# Designing a minibinder for a DUF721 protein

The target is a DUF721 domain-containing protein from Comamonadaceae; the sequence shown may be just one domain of it.

Target sequence: MEAPYLAHFAERIGISNSLRIAIDDVLPIGIRAYVKAGPWDEGNWCLLAENNSVAAKLRQLQPTLEAHLRTKGWDIKSTRIKVVKTDNA

The site includes a helical stretch near the target's N-terminus, carrying Tyr5, Leu6, Phe9 and Ile13, and strands carrying Gly38, Pro39, Arg80 and Lys82. The binder, 86 residues long, meets it with its first and third helices.

Starting binder: SSPMEQVEDIYRDTVENTKKDKPKDAAARLKREIKELKRILRKHGGKMPEAERKIIEDLILQKMGLREEYKEEAREEAAATGEPPQ

The predicted pose of the binder on its target:
């Protein structure tokens, strides 16, 4: 079975996952499980926070996260934080 | 069609239509796509290879993030055009 759109966009998902790995050292241990890789588009990266408390911490860290990524050679134009709550089924 | 073909079609629609849709319509489309992807995992997730399941899980997270962005844009557009009638 062929999946050309998934194959085409695997790179973008992979970039977002690589960015999430790259910032792991900068994130406090207590919030790492609640921070997920979000959309990547032309240097603009979205971080997903599981709740508002984690999002607030991420917003405080954004300058540090961006500087860290740029030091590692990533072409980051911006980061943004969105709260994405998982509904319990 | 197979579960991964259904996923491919959903991902194609997001890529091709999200840039063209108004924010409110894009958010609504993403909500439906997320529900469909979650349904596919519910029906087939226990039988599919872990690599395929992870692809769908990652795609759901990406779409959830995009949806929140379009919801915010929709609120901003409504605020910008919500001035009292002259």
């Amino acid at each position: 079975m062929e999946a050309p759109y998934l194959a085409h966009f695997a790179e973008r998902i992979g970039i977002s996952n690589s960015l999430r790995i790259a910032i792991d050292d900068v994130l406090p241990i207590g919030i790492r499980a609640y921070v997920k890789a979000g959309p990547w588009d032309e240097g603009n990266w979205c971080l997903l926070a599981e709740n508002n408390s984690v999002a607030a911490k991420l917003r405080q860290l954004q300058p540090t996260l961006e500087a860290h990524l740029r030091t590692k050679g990533w072409d980051i134009k911006s980061t943004r934080i969105k709260v994405v709550k998982t509904d319990n089924a | 069609s197979s579960p991964m073909e259904q996923v491919e079609d959903i991902y194609r629609d997001t890529v091709e239509n999200t840039k063209k849709d108004k924010p409110k319509d894009a958010a609504a489309r993403l909500k439906r796509e997320i529900k469909e992807l979650k349904r596919i995992l519910r029906k087939h997730g226990g039988k599919m290879p872990e690599a395929e399941r992870k692809i769908i899980e990652d795609l759901i997270l990406q779409k959830m993030g995009l949806r929140e962005e379009y919801k915010e844009e929709a609120r901003e557009e409504a605020a910008a055009t919500g001035e009292p009638p002259q």

All structures and binding outcomes here are computed, not measured. Each mutant changes one binder residue in the running best, initially the starting design, and is compared with it.

## The first helix and the target's N-terminus

We begin with methionine 4 to arginine, at a first-helix position resting against the target's Met1. The mutant is predicted to bind more weakly and is dropped. Arginine only grazes the target's Ala3 and Leu6, and although binder Asp58 gains a hydrogen bond, Glu8 and Glu16 each lose one. The charged side chain may unsettle this end of the interface.

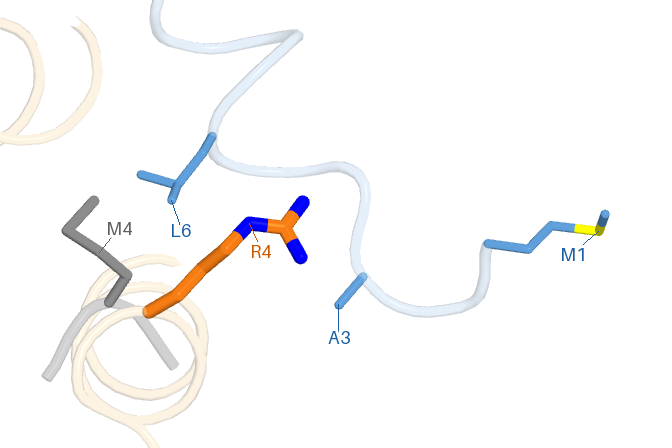
Methionine 4 to arginine near target Met1, Ala3 and Leu6, with the old side chain gray, the new one orange and target residues blue. Each close-up shows one of several predicted models, with close polar atoms joined by dashes; only those that persist from model to model count as bonds in the text.

Tyrosine 11 to alanine removes a ring that lies against the target's Tyr5 and Phe9. This mutant is predicted to bind far more tightly and becomes the running best. Alanine still touches both rings, while binder Thr14, Ile55 and Asp58 gain contacts with target Phe9, Leu6 and Asn17, respectively. The bulky tyrosine probably held the surfaces apart.

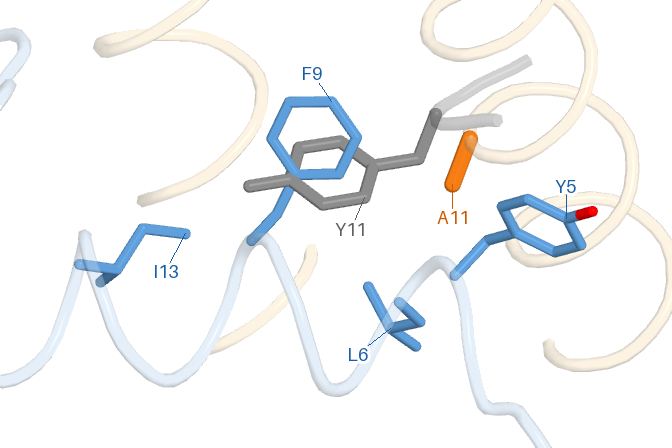
Tyrosine 11 to alanine, with target Tyr5, Leu6, Phe9 and Ile13.

One turn along, valine 15 to isoleucine enlarges another neighbor of the target's Tyr5 and Phe9. Predicted binding is about the same, so valine stays. Isoleucine also reaches the target's His8, but the added contact apparently counts for little.

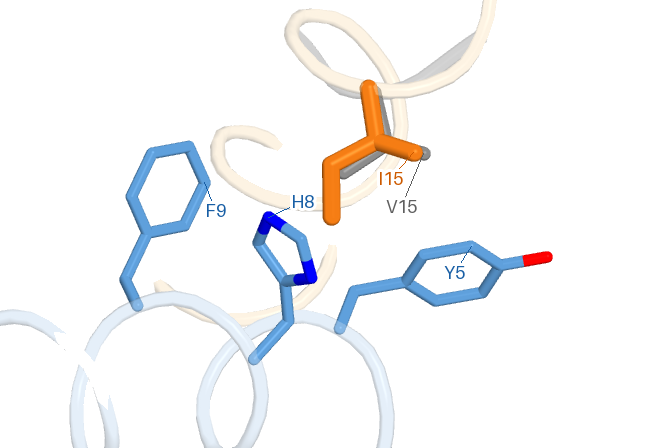
Valine 15 to isoleucine, with target Tyr5, His8 and Phe9.

## Both helices around the target's helical stretch

Lysine 63 to phenylalanine alters a third-helix residue with no consistent target contact. The prediction is tighter binding, and the mutation is carried forward. The ring meets the target's Phe9, and binder Val15 and Glu16 gain contacts with target His8 and Tyr5, though binder Gln62 packs less against Gly38. The benefit could come from removing a charge beside a nonpolar patch, so the new ring contact need not be the cause.

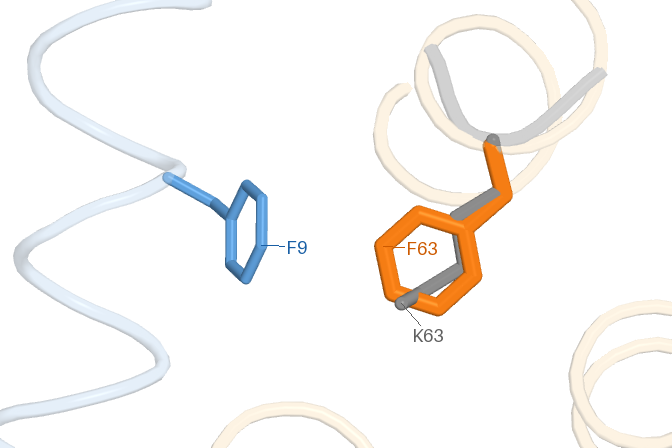
Lysine 63 to phenylalanine, with target Phe9.

Aspartate 58 to glutamine lengthens and neutralizes a side chain touching the target's Ile13. Predicted binding hardly changes, and aspartate is retained. Glutamine keeps that contact, and binder Gln62 gains contacts with target Ala37 and Gly38. The negative charge seems dispensable here.

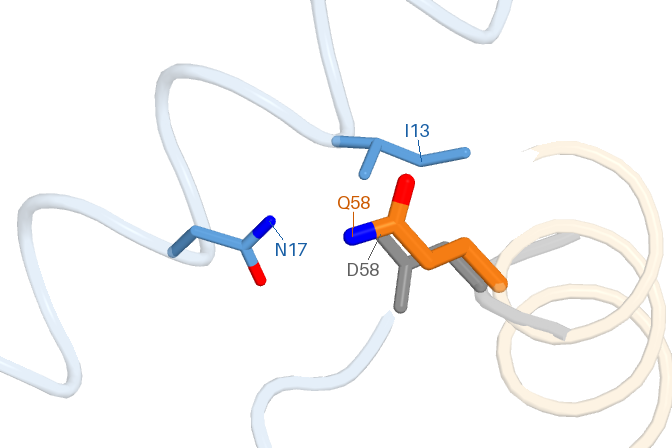
Aspartate 58 to glutamine, with target Ile13 and Asn17.

Back on the first helix comes glutamate 8 to leucine. Glutamate touches the target's Ala3 and Tyr5 and hydrogen-bonds to the backbone of Tyr5 and Leu6. The mutant is predicted to bind far more weakly and is discarded. Leucine touches only Leu6, and binder Glu5, Val7 and Ala11 also lose contacts. Backbone NH groups at the start of a helix lack partners within it; glutamate probably caps them, which a hydrocarbon cannot do.

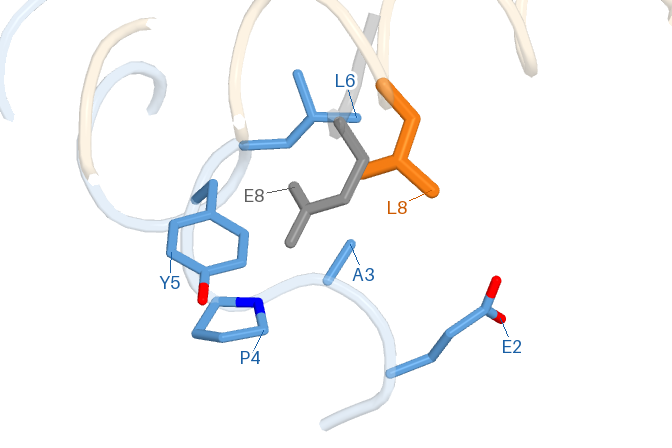
Glutamate 8 to leucine, with target Glu2 through Leu6.

Valine 15 to threonine puts a hydroxyl on the residue that now touches the target's Tyr5, His8 and Phe9. With predicted binding essentially level, valine remains. Threonine keeps only the Tyr5 contact. Since neither extra reach nor reduced packing matters much, this position looks tolerant.

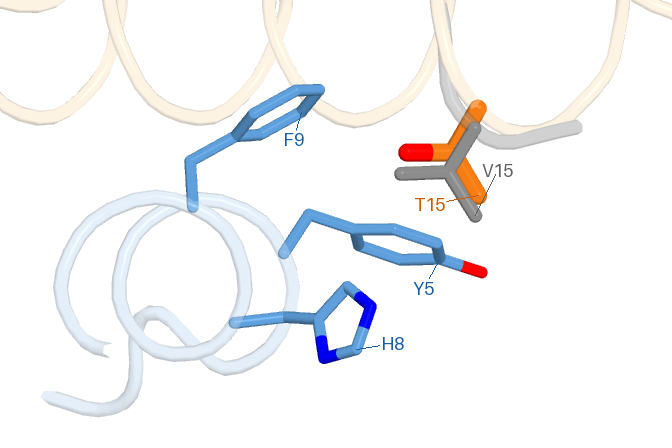
Valine 15 to threonine, with target Tyr5, His8 and Phe9.

Glutamate 8 to isoleucine offers a differently branched side chain where glutamate bonds to the backbone of target Tyr5 and Leu6. Binding is predicted to be weaker, and glutamate stays. Isoleucine touches the target's Ala3 and Leu6, but both hydrogen bonds vanish, as do contacts from binder Glu5, Val7 and Ile55. Nonpolar packing again seems a poor substitute for capping.

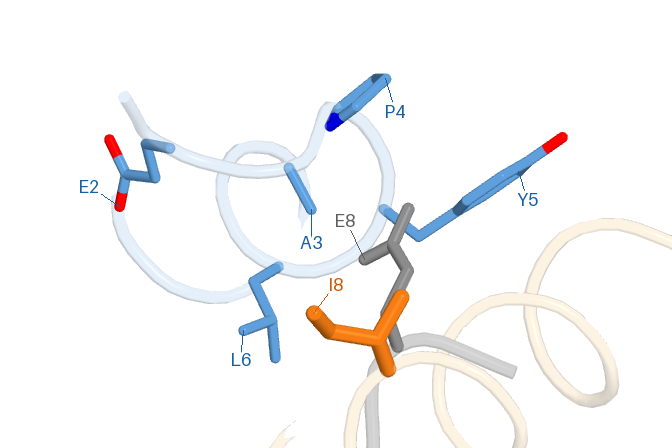
Glutamate 8 to isoleucine, with target Glu2 through Leu6.

Glutamine 62 to lysine changes a third-helix residue that touches the target's Ile13 and hydrogen-bonds to the Gly38 backbone. The model predicts far weaker binding, so the mutation is set aside. Lysine lies against the target's Phe9, Ile13 and Pro39 but makes no backbone bond. An unpaired charge among these nonpolar groups is likely costly, despite the added contacts.

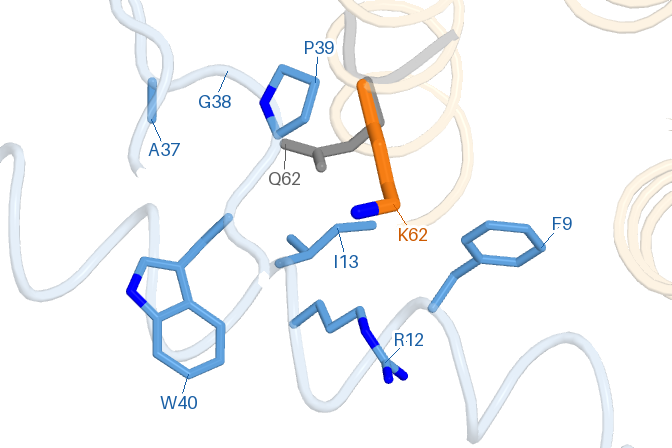
Glutamine 62 to lysine, with target Phe9, Arg12, Ile13 and Ala37 through Trp40.

Arginine 12 to histidine replaces a first-helix side chain lying along the target's Tyr5. The two designs are predicted to bind about equally, and arginine is kept. Histidine touches the same ring, suggesting that this contact needs neither arginine's length nor its full charge.

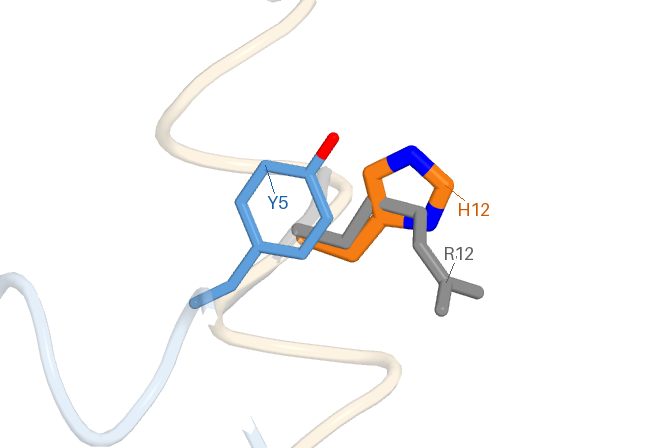
Arginine 12 to histidine, with target Tyr5.

## The strand face and the N-terminal edge

Glutamate 69 to glutamine neutralizes a third-helix residue that touches the target's Arg80 and Lys82 and forms a salt bridge with Arg80. Predicted binding is much the same, leaving the running best unchanged. Glutamine loses the bridge and merely brushes those residues, Pro39 and Cys46. Surface salt bridges compete with water, which may be why this one contributes little.

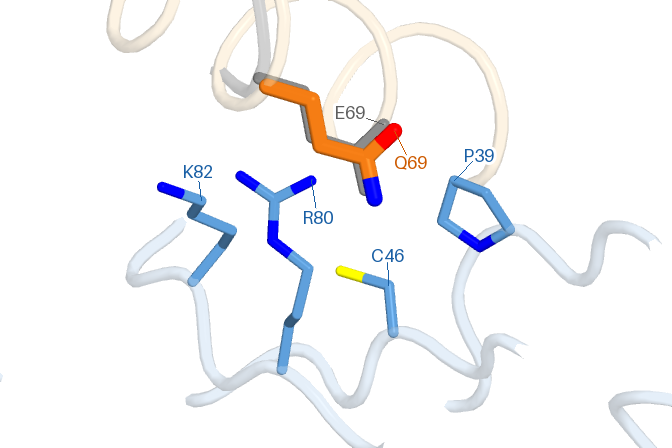
Glutamate 69 to glutamine, with target Pro39, Cys46, Arg80 and Lys82.

Glutamate 8 to glutamine keeps the shape but removes the charge of the residue bonded to the backbone of target Tyr5 and Leu6. This mutant is predicted to bind more weakly and is not kept. Glutamine touches the target's Ala3 and Leu6 yet makes neither hydrogen bond. The site seems to need the carboxylate itself, whose two oxygens accept hydrogen bonds and whose charge suits a helix's N-terminal end.

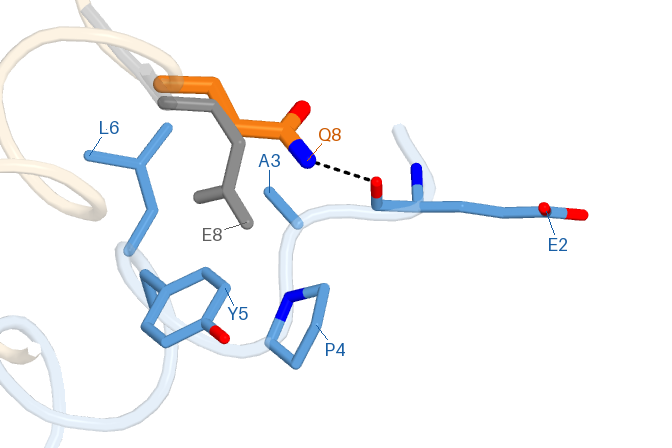
Glutamate 8 to glutamine, with target Glu2 through Leu6.

Glutamate 68 to phenylalanine puts a ring in place of a third-helix acid resting against the target's Lys82. Far weaker binding is predicted, and glutamate is retained. The ring still touches Lys82, while binder Glu69 loses its contact there. Lost charge complementarity may contribute, but the contacts do not explain so large a drop.

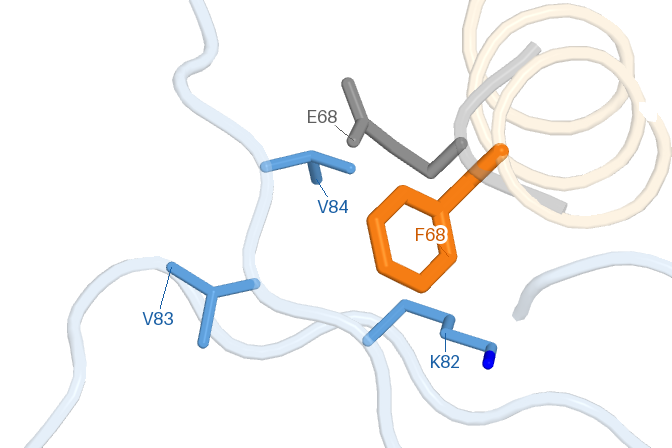
Glutamate 68 to phenylalanine, with target Lys82, Val83 and Val84.

Glutamate 5 to glutamine neutralizes a first-helix neighbor of the target's Met1. There is no clear shift in predicted binding, so glutamate stays. Glutamine preserves the contact, which apparently does not depend on charge.

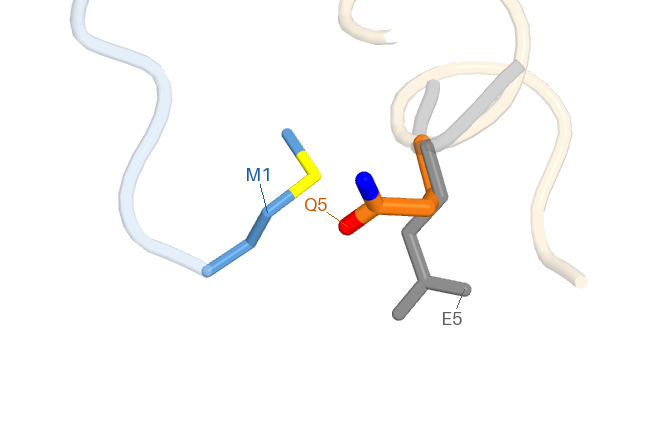
Glutamate 5 to glutamine, with target Met1.

## Around the target's Phe9

Glutamine 62 to tyrosine returns to the residue that touches the target's Ile13 and bonds to the Gly38 backbone. The mutant is predicted to bind more tightly and becomes the running best. Tyrosine contacts the target's Phe9, Arg12, Ile13, Gly38 and Pro39, and hydrogen-bonds to the backbone of Trp40. It probably succeeds by filling the space between helix and strand with an uncharged ring while still offering the backbone a polar partner.

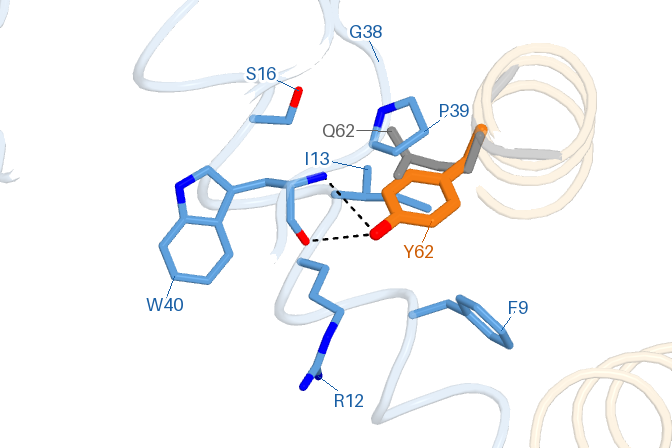
Glutamine 62 to tyrosine, with target Phe9, Arg12, Ile13, Ser16 and Gly38 through Trp40.

Phenylalanine 63 to valine shrinks the neighboring residue, which leans on the target's Phe9. Predicted binding holds roughly steady, and phenylalanine remains. Valine makes no lasting target contact, so the ring appears unnecessary, at least with binder Tyr62 present. The earlier gain may owe more to losing lysine.

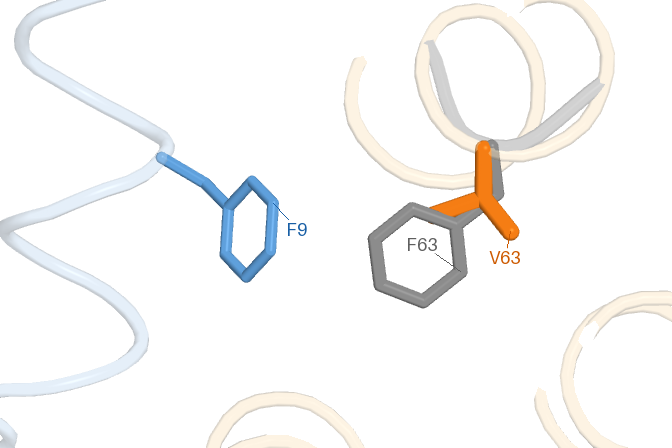
Phenylalanine 63 to valine, with target Phe9.

Alanine 11 to isoleucine adds bulk against the target's Tyr5 and Phe9. The mutant is predicted to bind more weakly, so alanine stays. Isoleucine also reaches target Leu6, and binder Asp58 and Leu59 gain contacts, but Val7, Thr14 and Val15 each lose one. Like tyrosine, it probably keeps the first helix from settling closely.

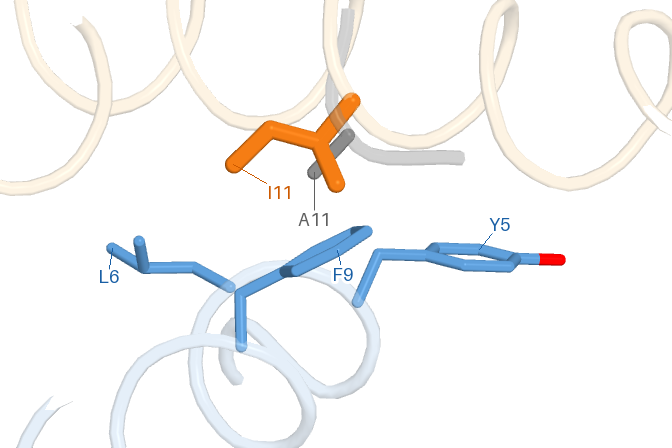
Alanine 11 to isoleucine, with target Tyr5, Leu6 and Phe9.

## The complex as a whole

The best design carries three mutations: tyrosine 11 to alanine, lysine 63 to phenylalanine and glutamine 62 to tyrosine. It is predicted to bind far more tightly than the starting design, and its interface is modelled with confidence.

Final binder: SSPMEQVEDIARDTVENTKKDKPKDAAARLKREIKELKRILRKHGGKMPEAERKIIEDLILYFMGLREEYKEEAREEAAATGEPPQ

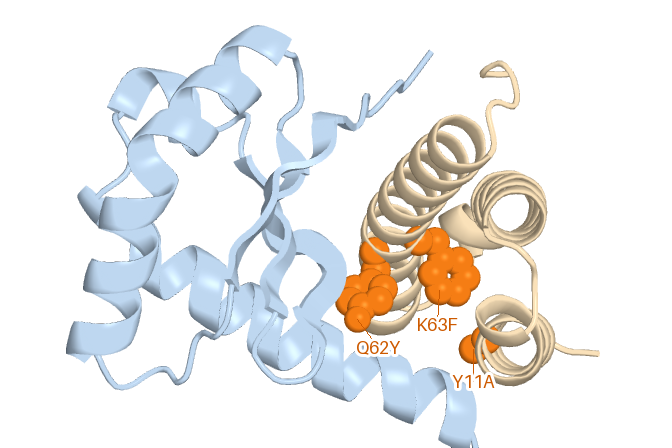
The final complex, with the target pale blue, the binder pale orange and the mutated side chains as orange spheres.

On the binder's first helix, the predictions favor glutamate at position 8, bonded to the backbone of target Tyr5 and Leu6, and a small residue at 11, facing Tyr5 and Phe9. On the third helix, they favor tyrosine at 62, spanning the target's helix and strand, an uncharged, nonpolar residue at 63, and glutamate at 68 beside target Lys82. Binder positions 5, 12, 15, 58 and 69 tolerate the modest changes tried.

The predictions argue against a neutral residue at binder position 8, bulk at 11, arginine at 4, lysine at 62 or 63, and phenylalanine at 68. Overall, they favor a close fit around the target's Tyr5 and Phe9, with hydrogen-bond partners for its backbone, over simply adding contacts.